The target is a type II toxin-antitoxin system MqsR family toxin from bacteria.

Target sequence: MVSRESILMTDTPYYSLEKIKRLLRNSDTRIITRRDRQEAAALGYADDDEMVDRVSQVTLDEFKKKMPSEDMPGYWQDVYNSIEPDGTKIYIKLQIREESGVIISFKRK

Starting minibinder sequence: QFYPLNLGPFLDPEDREQAEKYLSRLARRMEEEGATREEYSRKVMEFMEWFVNENYGAGAPDASPESLERAKKILKAVKEALAAQ

In silico complex, binder last:
């Protein structure tokens, strides 16, 4: 038996995944950092466009949890757990800031 | 009216472009909302501390004494520009 409060707090992303995907497709509204690029390169993603293409394949079924952003008070972070074709588990953490799609984490779980 | 920040001397071009586009949207929104300069300055520093740390500072993949000093110079320059307003 799952309570309604539990469902609302844990089973829906804070940010629209479709909006995040739209913002990330446009380089003017995309934020990806060197830290994330290096971690994604270790997974075989050669550039920002490949990272964005991978995020475009993330589904709501892969949503794990939402959590407060420690570095940006008042913002949240949506965590997705996904799986590469070879079975490697990956951790993708996403945010919207000032109409920018932000990749906070993109790494092996 | 919020003071434009010149990040060109301190950031690599790609990083500067991302930061300037973000900060332009932040400034426009906060101006439209009637935010105070103190509220604006706080939001700028919240973003720049994170962004600089992830790209040049201790959070970056290639942290070195030189990149850490660069990160400090960037944040100092931002603080000084905001204070001059």
């Amino acid at each position: 038996m799952v309570s309604r409060e539990s469902i609302l707090m844990t089973d829906t992303p804070y940010y629209s995944l479709e909006k995040i995907k739209r913002l990330l497709r446009n380089s003017d509204t995309r934020i990806i950092t060197r830290r994330d690029r290096q971690e994604a390169a270790a997974l075989g993603y050669a550039d920002d466009d490949e990272m964005v293409d991978r995020v475009s394949q993330v589904t709501l079924d892969e949503f794990k949890k939402k959590m407060p952003s420690e570095d940006m008070p008042g913002y949240w972070q949506d965590v997705y757990n996904s799986i590469e074709p070879d079975g490697t588990k990956i951790y993708i953490k996403l945010q919207i800031r000032e109409e920018s799609g932000v990749i906070i984490s993109f790494k092996r779980k | 009216q919020f003071y434009p920040l010149n990040l060109g001397p301190f950031l690599d071009p790609e990083d500067r472009e991302q930061a300037e586009k973000y900060l332009s949207r932040l400034a426009r929104r906060m101006e439209e909302e009637g935010a105070t300069r103190e509220e604006y300055s706080r939001k700028v520093m919240e973003f720049m501390e994170w962004f600089v740390n992830e790209n040049y500072g201790a959070g970056a993949p290639d942290a070195s004494p030189e990149s850490l000093e660069r990160a400090k110079k960037i944040l100092k320059a931002v603080k000084e520009a905001l204070a001059a307003q």

All structures and effects on binding are computed rather than measured, with each outcome reflecting how a model judges the predicted interface.

## Variant 1: Glu54→Asn

Glu54, in the binder's second helix, rests against target Thr33 and forms a salt bridge with target Arg35. With asparagine in its place, the modelled interface improves, and this variant becomes the template for further replacements. Asn54 touches both residues and makes a backbone-to-backbone hydrogen bond with Arg35. This close main-chain fit appears to outweigh the loss of the salt bridge and of a hydrogen bond between binder Tyr56 and target Arg34.

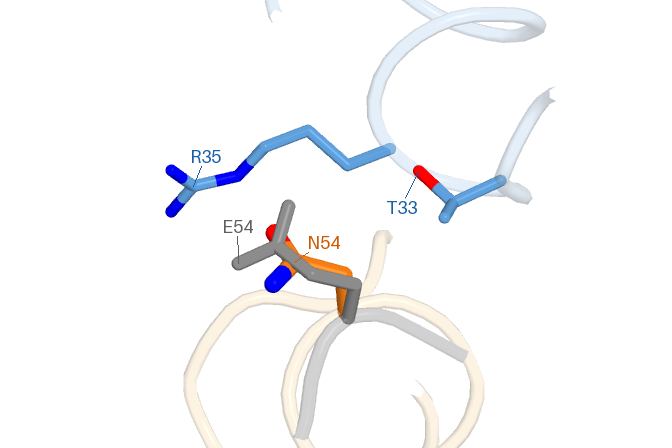
Glu54→Asn beside target Thr33 and Arg35, with the old side chain gray, the new one orange and target residues blue. Only one of the repeated predictions is pictured each time, with dashes for its possible hydrogen bonds; only those that persist from model to model count as bonds in the text.

## Variant 2: Phe47→Leu

Leucine replaces Phe47, a second-helix residue that lies against Ile31 in a target loop. The calculation strongly disfavors the change. Leu47 no longer reaches Ile31 and only grazes target Arg97, while binder Asn54 loses its packing against target Arg35. The smaller side chain probably leaves a hydrophobic patch underfilled.

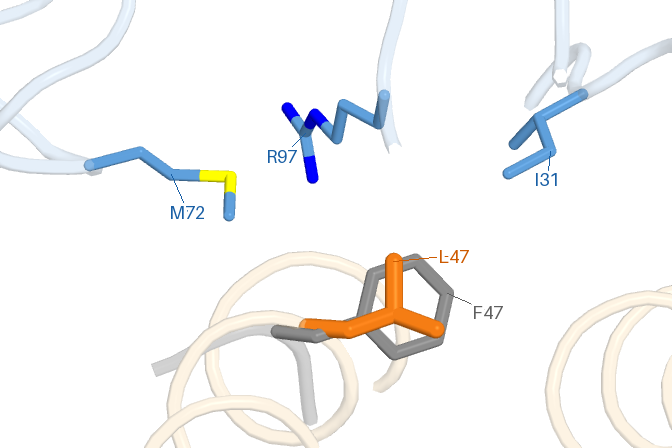
Phe47→Leu with target Ile31, Met72 and Arg97.

## Variant 3: Tyr56→Phe

This replacement removes the hydroxyl from Tyr56, which leans on target Arg34 from the binder's second helix. By the model, the variant is less likely to bind. The ring still meets Arg34, although the packing between binder Asn54 and target Arg35 is lost. Because the hydroxyl makes no hydrogen bond to the target in the template, the local contacts do not readily explain the result.

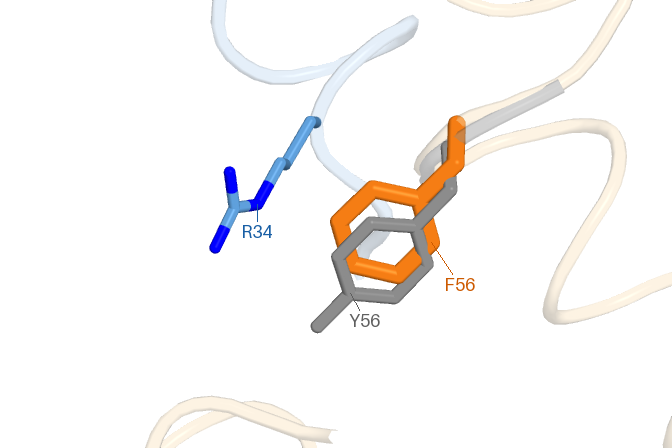
Tyr56→Phe next to target Arg34.

## Variant 4: Phe47→Trp

Binder Phe47, in contact with target Ile31, is enlarged to tryptophan. The replacement is predicted to be deleterious. The indole keeps Ile31 and adds target Met72, but binder Phe51 loses its own contact with Ile31, and Asn54 fits less closely against target Arg35. The larger ring may gain its reach by unsettling its neighbors.

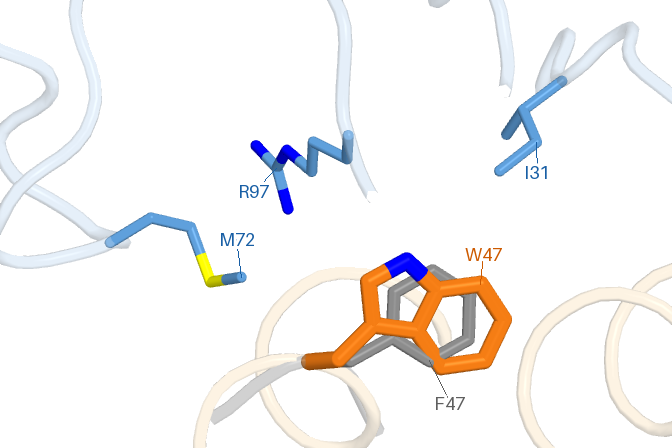
Phe47→Trp among target Ile31, Met72 and Arg97.

## Variant 5: Leu26→Tyr

In the binder's first helix, Leu26 touches Glu98 of a target loop. When it becomes tyrosine, the modelled interface deteriorates. Tyr26 meets the same glutamate and finds no new partner, and binder Asn54 again loses its packing with target Arg35. The added bulk seems to disturb the fit without offering anything in return.

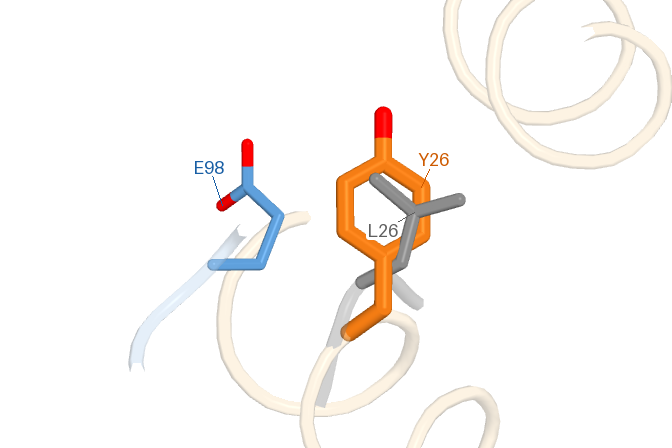
Leu26→Tyr alongside target Glu98.

## Variant 6: Phe47→Arg

Arginine takes the place of the binder's Phe47 ring, which covers target Ile31. This variant is far less likely to bind, by the model. Arg47 contacts target Met72, hydrogen-bonds to target Tyr75 and pairs with target Glu98, which also gains a hydrogen bond from binder Tyr22. However, position 47 leaves Ile31, binder Arg29 loses its salt bridge to Glu98, and Asn54 loosens against target Arg35. The new polar contacts apparently cannot make up for a well-fitted nonpolar one.

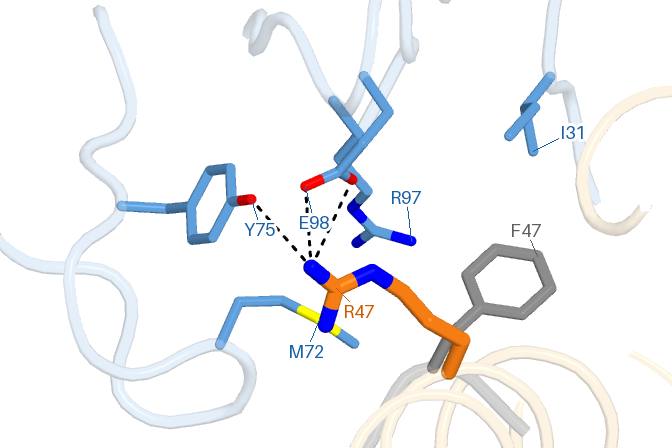
Phe47→Arg with target Ile31, Met72, Tyr75, Arg97 and Glu98.

## Variant 7: Asn54→Tyr

Binder Asn54, which touches target Thr33 and Arg35 and bonds to the latter's backbone, is exchanged for tyrosine. The predicted effect is neutral, so the template keeps asparagine. Tyr54 preserves these contacts and adds a hydrogen bond to target Asp71. That such different side chains fare alike suggests that their shared packing and backbone bond matter most.

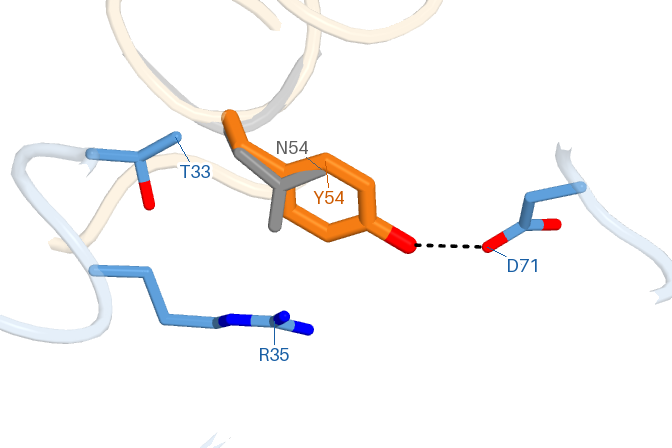
Asn54→Tyr near target Thr33, Arg35 and Asp71.

## Variant 8: Leu26→Lys

Lysine introduces a positive charge where binder Leu26 rests against target Glu98. The modelled interface deteriorates sharply. Lys26 forms a salt bridge with Glu98, but binder Arg29 loses its own, and the packing of Asn54 against target Arg35 disappears. One ion pair is thus traded for another, probably at the cost of nonpolar contact and of crowding positive charges along the first helix.

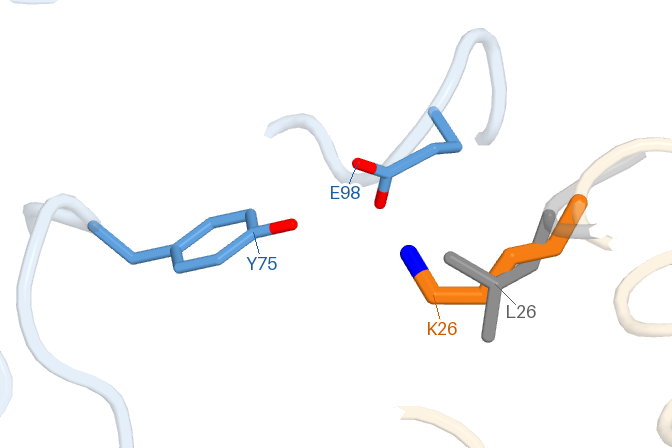
Leu26→Lys with target Tyr75 and Glu98.

## Variant 9: Tyr22→Trp

Tyr22, in the binder's first helix, spans two target loops by touching Ile31, Arg97 and Glu98. Tryptophan here is disfavored by the calculation. It retains all these partners and adds a hydrogen bond to the Arg97 backbone, so the contacts alone do not account for the outcome. The site may simply accommodate a single ring more comfortably.

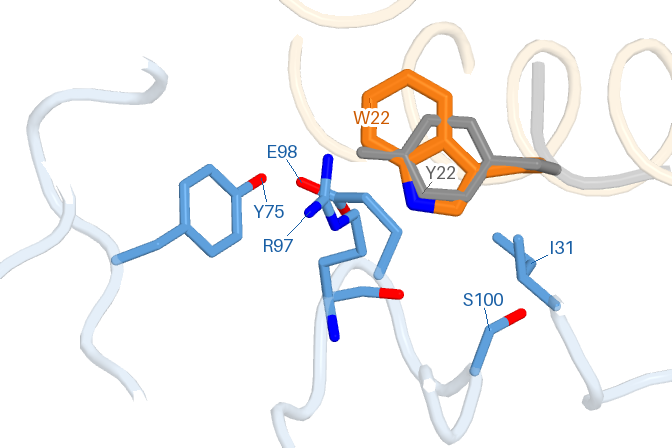
Tyr22→Trp amid target Ile31, Tyr75, Arg97, Glu98 and Ser100.

## Variant 10: Tyr22→Val

The same binder tyrosine, seated against target Ile31, Arg97 and Glu98, is shortened to valine. The change is predicted to be severely deleterious. The model cannot place this binder reliably, so no new contacts can be assigned. A small, branched side chain presumably fails to bridge the two loops, which points to Tyr22 as an anchor.

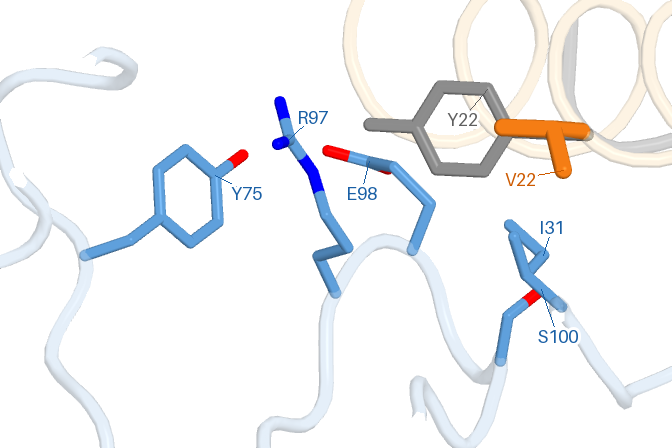
Tyr22→Val, superimposed on the template's pose, with target Ile31, Tyr75, Arg97, Glu98 and Ser100.

## Variant 11: Asn55→Tyr

Tyrosine replaces second-helix Asn55, which nestles against target Thr33 and Arg34 and hydrogen-bonds to the Arg34 backbone. By the model, binding becomes much less likely. Tyr55 stays in touch with both residues and bonds to the backbone of target Ile32, but binder Gln18 loses its bond to that backbone. Binder Trp50 and Phe51 also part from target Ile104 and Ile31, respectively. The ring seems to pry apart a region that asparagine fits neatly.

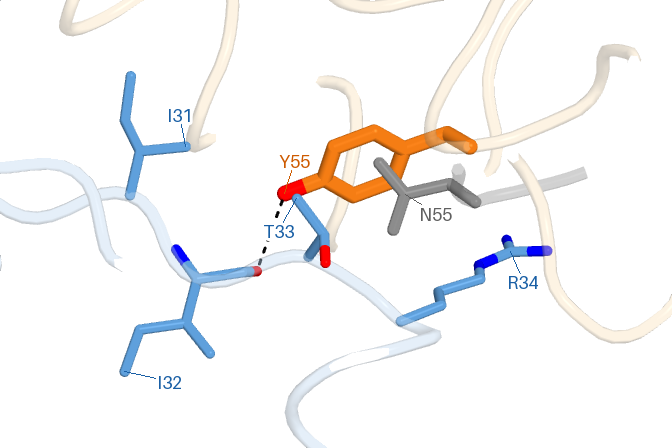
Asn55→Tyr along target Ile31, Ile32, Thr33 and Arg34.

## Variant 12: Asp15→Glu

Asp15, in the binder's first helix, forms a salt bridge with Arg34 on a target helix. Lengthening it to glutamate is favored by the calculation, and the replacement joins Asn54 in the template. Glu15 pairs with both Arg34 and target Arg37. The extra methylene probably gives the carboxylate the reach to engage more of this basic patch.

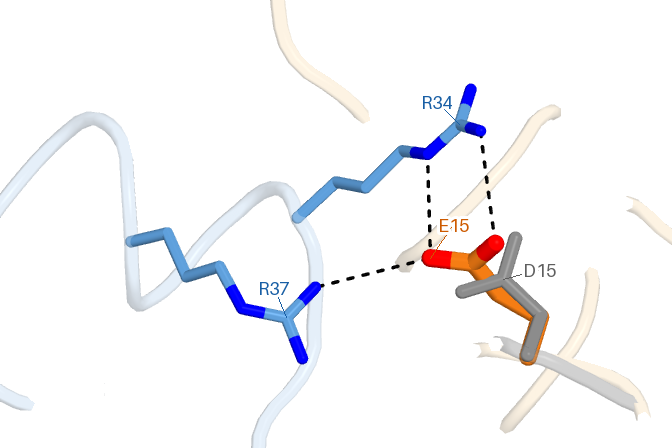
Asp15→Glu facing target Arg34 and Arg37.

## Variant 13: Arg29→Ile

Isoleucine is substituted for first-helix Arg29, which lies along target Glu98 and forms a salt bridge with it. The replacement is predicted to be beneficial and is carried into the template. Ile29 contacts both Glu98 and target Glu99. Nearby, binder Arg28 gains a salt bridge to Glu99, while binder Tyr22 and Lys43 gain hydrogen bonds to target Glu98 and Tyr75, respectively. A compact nonpolar side chain may let the acidic loop settle against these other partners.

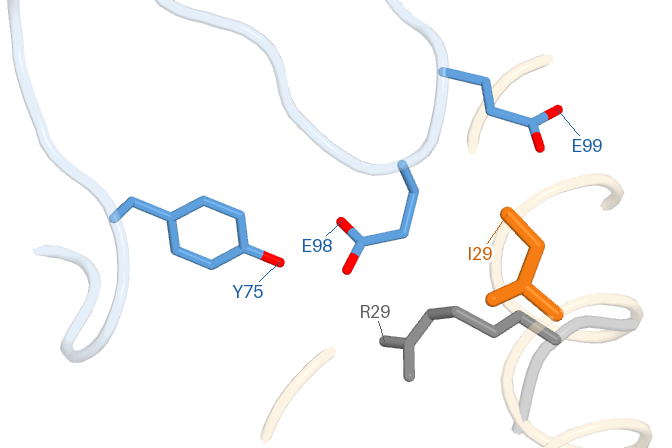
Arg29→Ile with target Tyr75, Glu98 and Glu99.

## Variant 14: Glu14→Lys

Glu14, in the binder's first helix, pairs with target Arg37 but also sits near the like charge of target Asp48. On reversal of its charge with lysine, the modelled interface deteriorates greatly. Lys14 finds no lasting partner, and the binder adopts a different pose. Attraction to the arginine-rich helix appears to matter much more than any repulsion from Asp48.

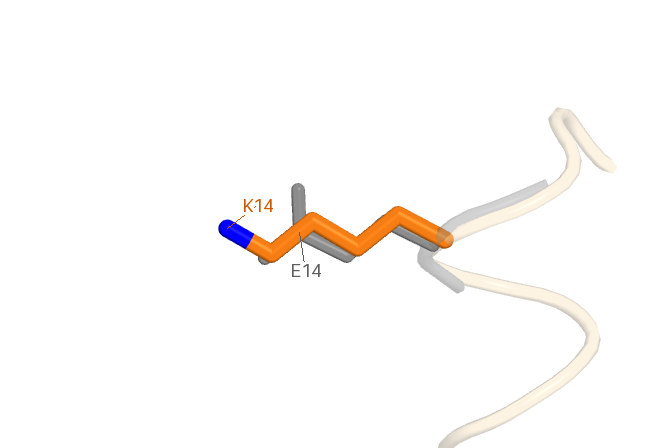
Glu14→Lys, with the template binder superimposed on the variant's pose and no target residue near enough to draw.

## Variant 15: Phe51→Tyr

A hydroxyl is added to second-helix Phe51, another of the binder rings around target Ile31. The calculation shows no clear preference, and phenylalanine stays. Tyr51 touches target Thr33 as well as Ile31, while binder Gln18 gains contact with Ile31 and a hydrogen bond to the backbone of target Arg30. The ring common to both residues likely does the useful work.

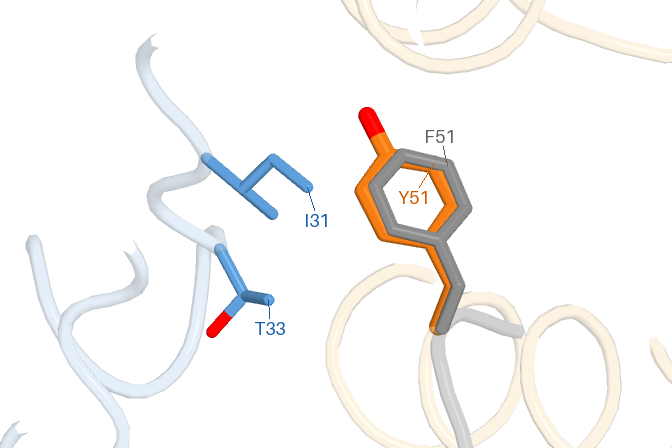
Phe51→Tyr beside target Ile31 and Thr33.

## Variant 16: Ile29→Leu

Binder Ile29, which touches target Glu98 and Glu99, gives way to its isomer leucine. The variant is about as likely to bind as the template, by the model, and is not adopted. Leu29 keeps only the Glu98 contact, suggesting that aliphatic character matters more here than branching or direct contact with Glu99.

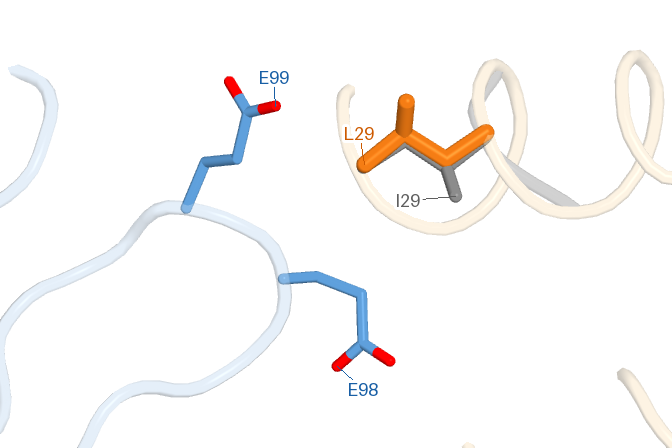
Ile29→Leu next to target Glu98 and Glu99.

## The resulting design

The best design combines Glu54→Asn, Asp15→Glu and Arg29→Ile. The calculation strongly favors it over the starting binder, and its interface is predicted with confidence.

Final sequence: QFYPLNLGPFLDPEEREQAEKYLSRLARIMEEEGATREEYSRKVMEFMEWFVNNNYGAGAPDASPESLERAKKILKAVKEALAAQ

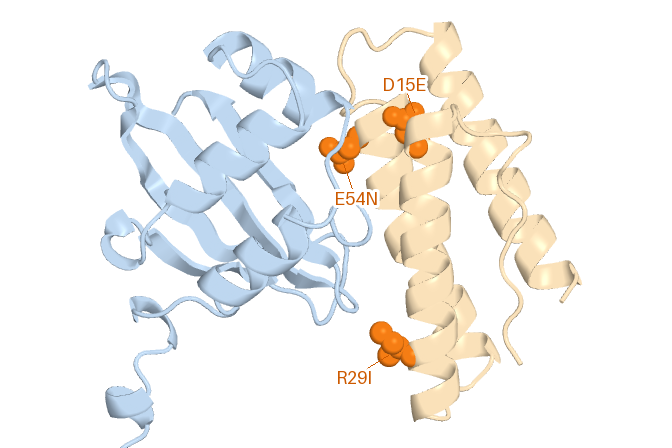
The final complex, with the target pale blue, the binder pale orange and the side chains of Glu15, Ile29 and Asn54 as orange spheres.

## What the target asks of a binder

The predictions favor an aromatic cluster around target Ile31, supplied by binder Tyr22, Phe47, Trp50 and Phe51. Tyrosine at 22 and phenylalanine at 47 are preferred to both the smaller and the larger residues tried, whereas position 51 accepts either of these rings. Trp50 is untested. Along target Thr33 to Arg35, the model favors backbone hydrogen bonds, with a compact asparagine at binder position 55 and an uncharged asparagine or tyrosine at 54. At 56 it prefers tyrosine to phenylalanine.

The two charged flanks call for different chemistry. Opposite target Arg34 and Arg37, the predictions favor glutamates at binder positions 14 and 15. Opposite target Glu98 and Glu99, they favor aliphatic contact from leucine at 26 and isoleucine or leucine at 29, leaving ion pairing to binder Arg28 and Lys43. They argue against positive charge at 14, 26 or 47, against bulky rings at 26 or 55, and against new contacts that come at the expense of those around target Ile31.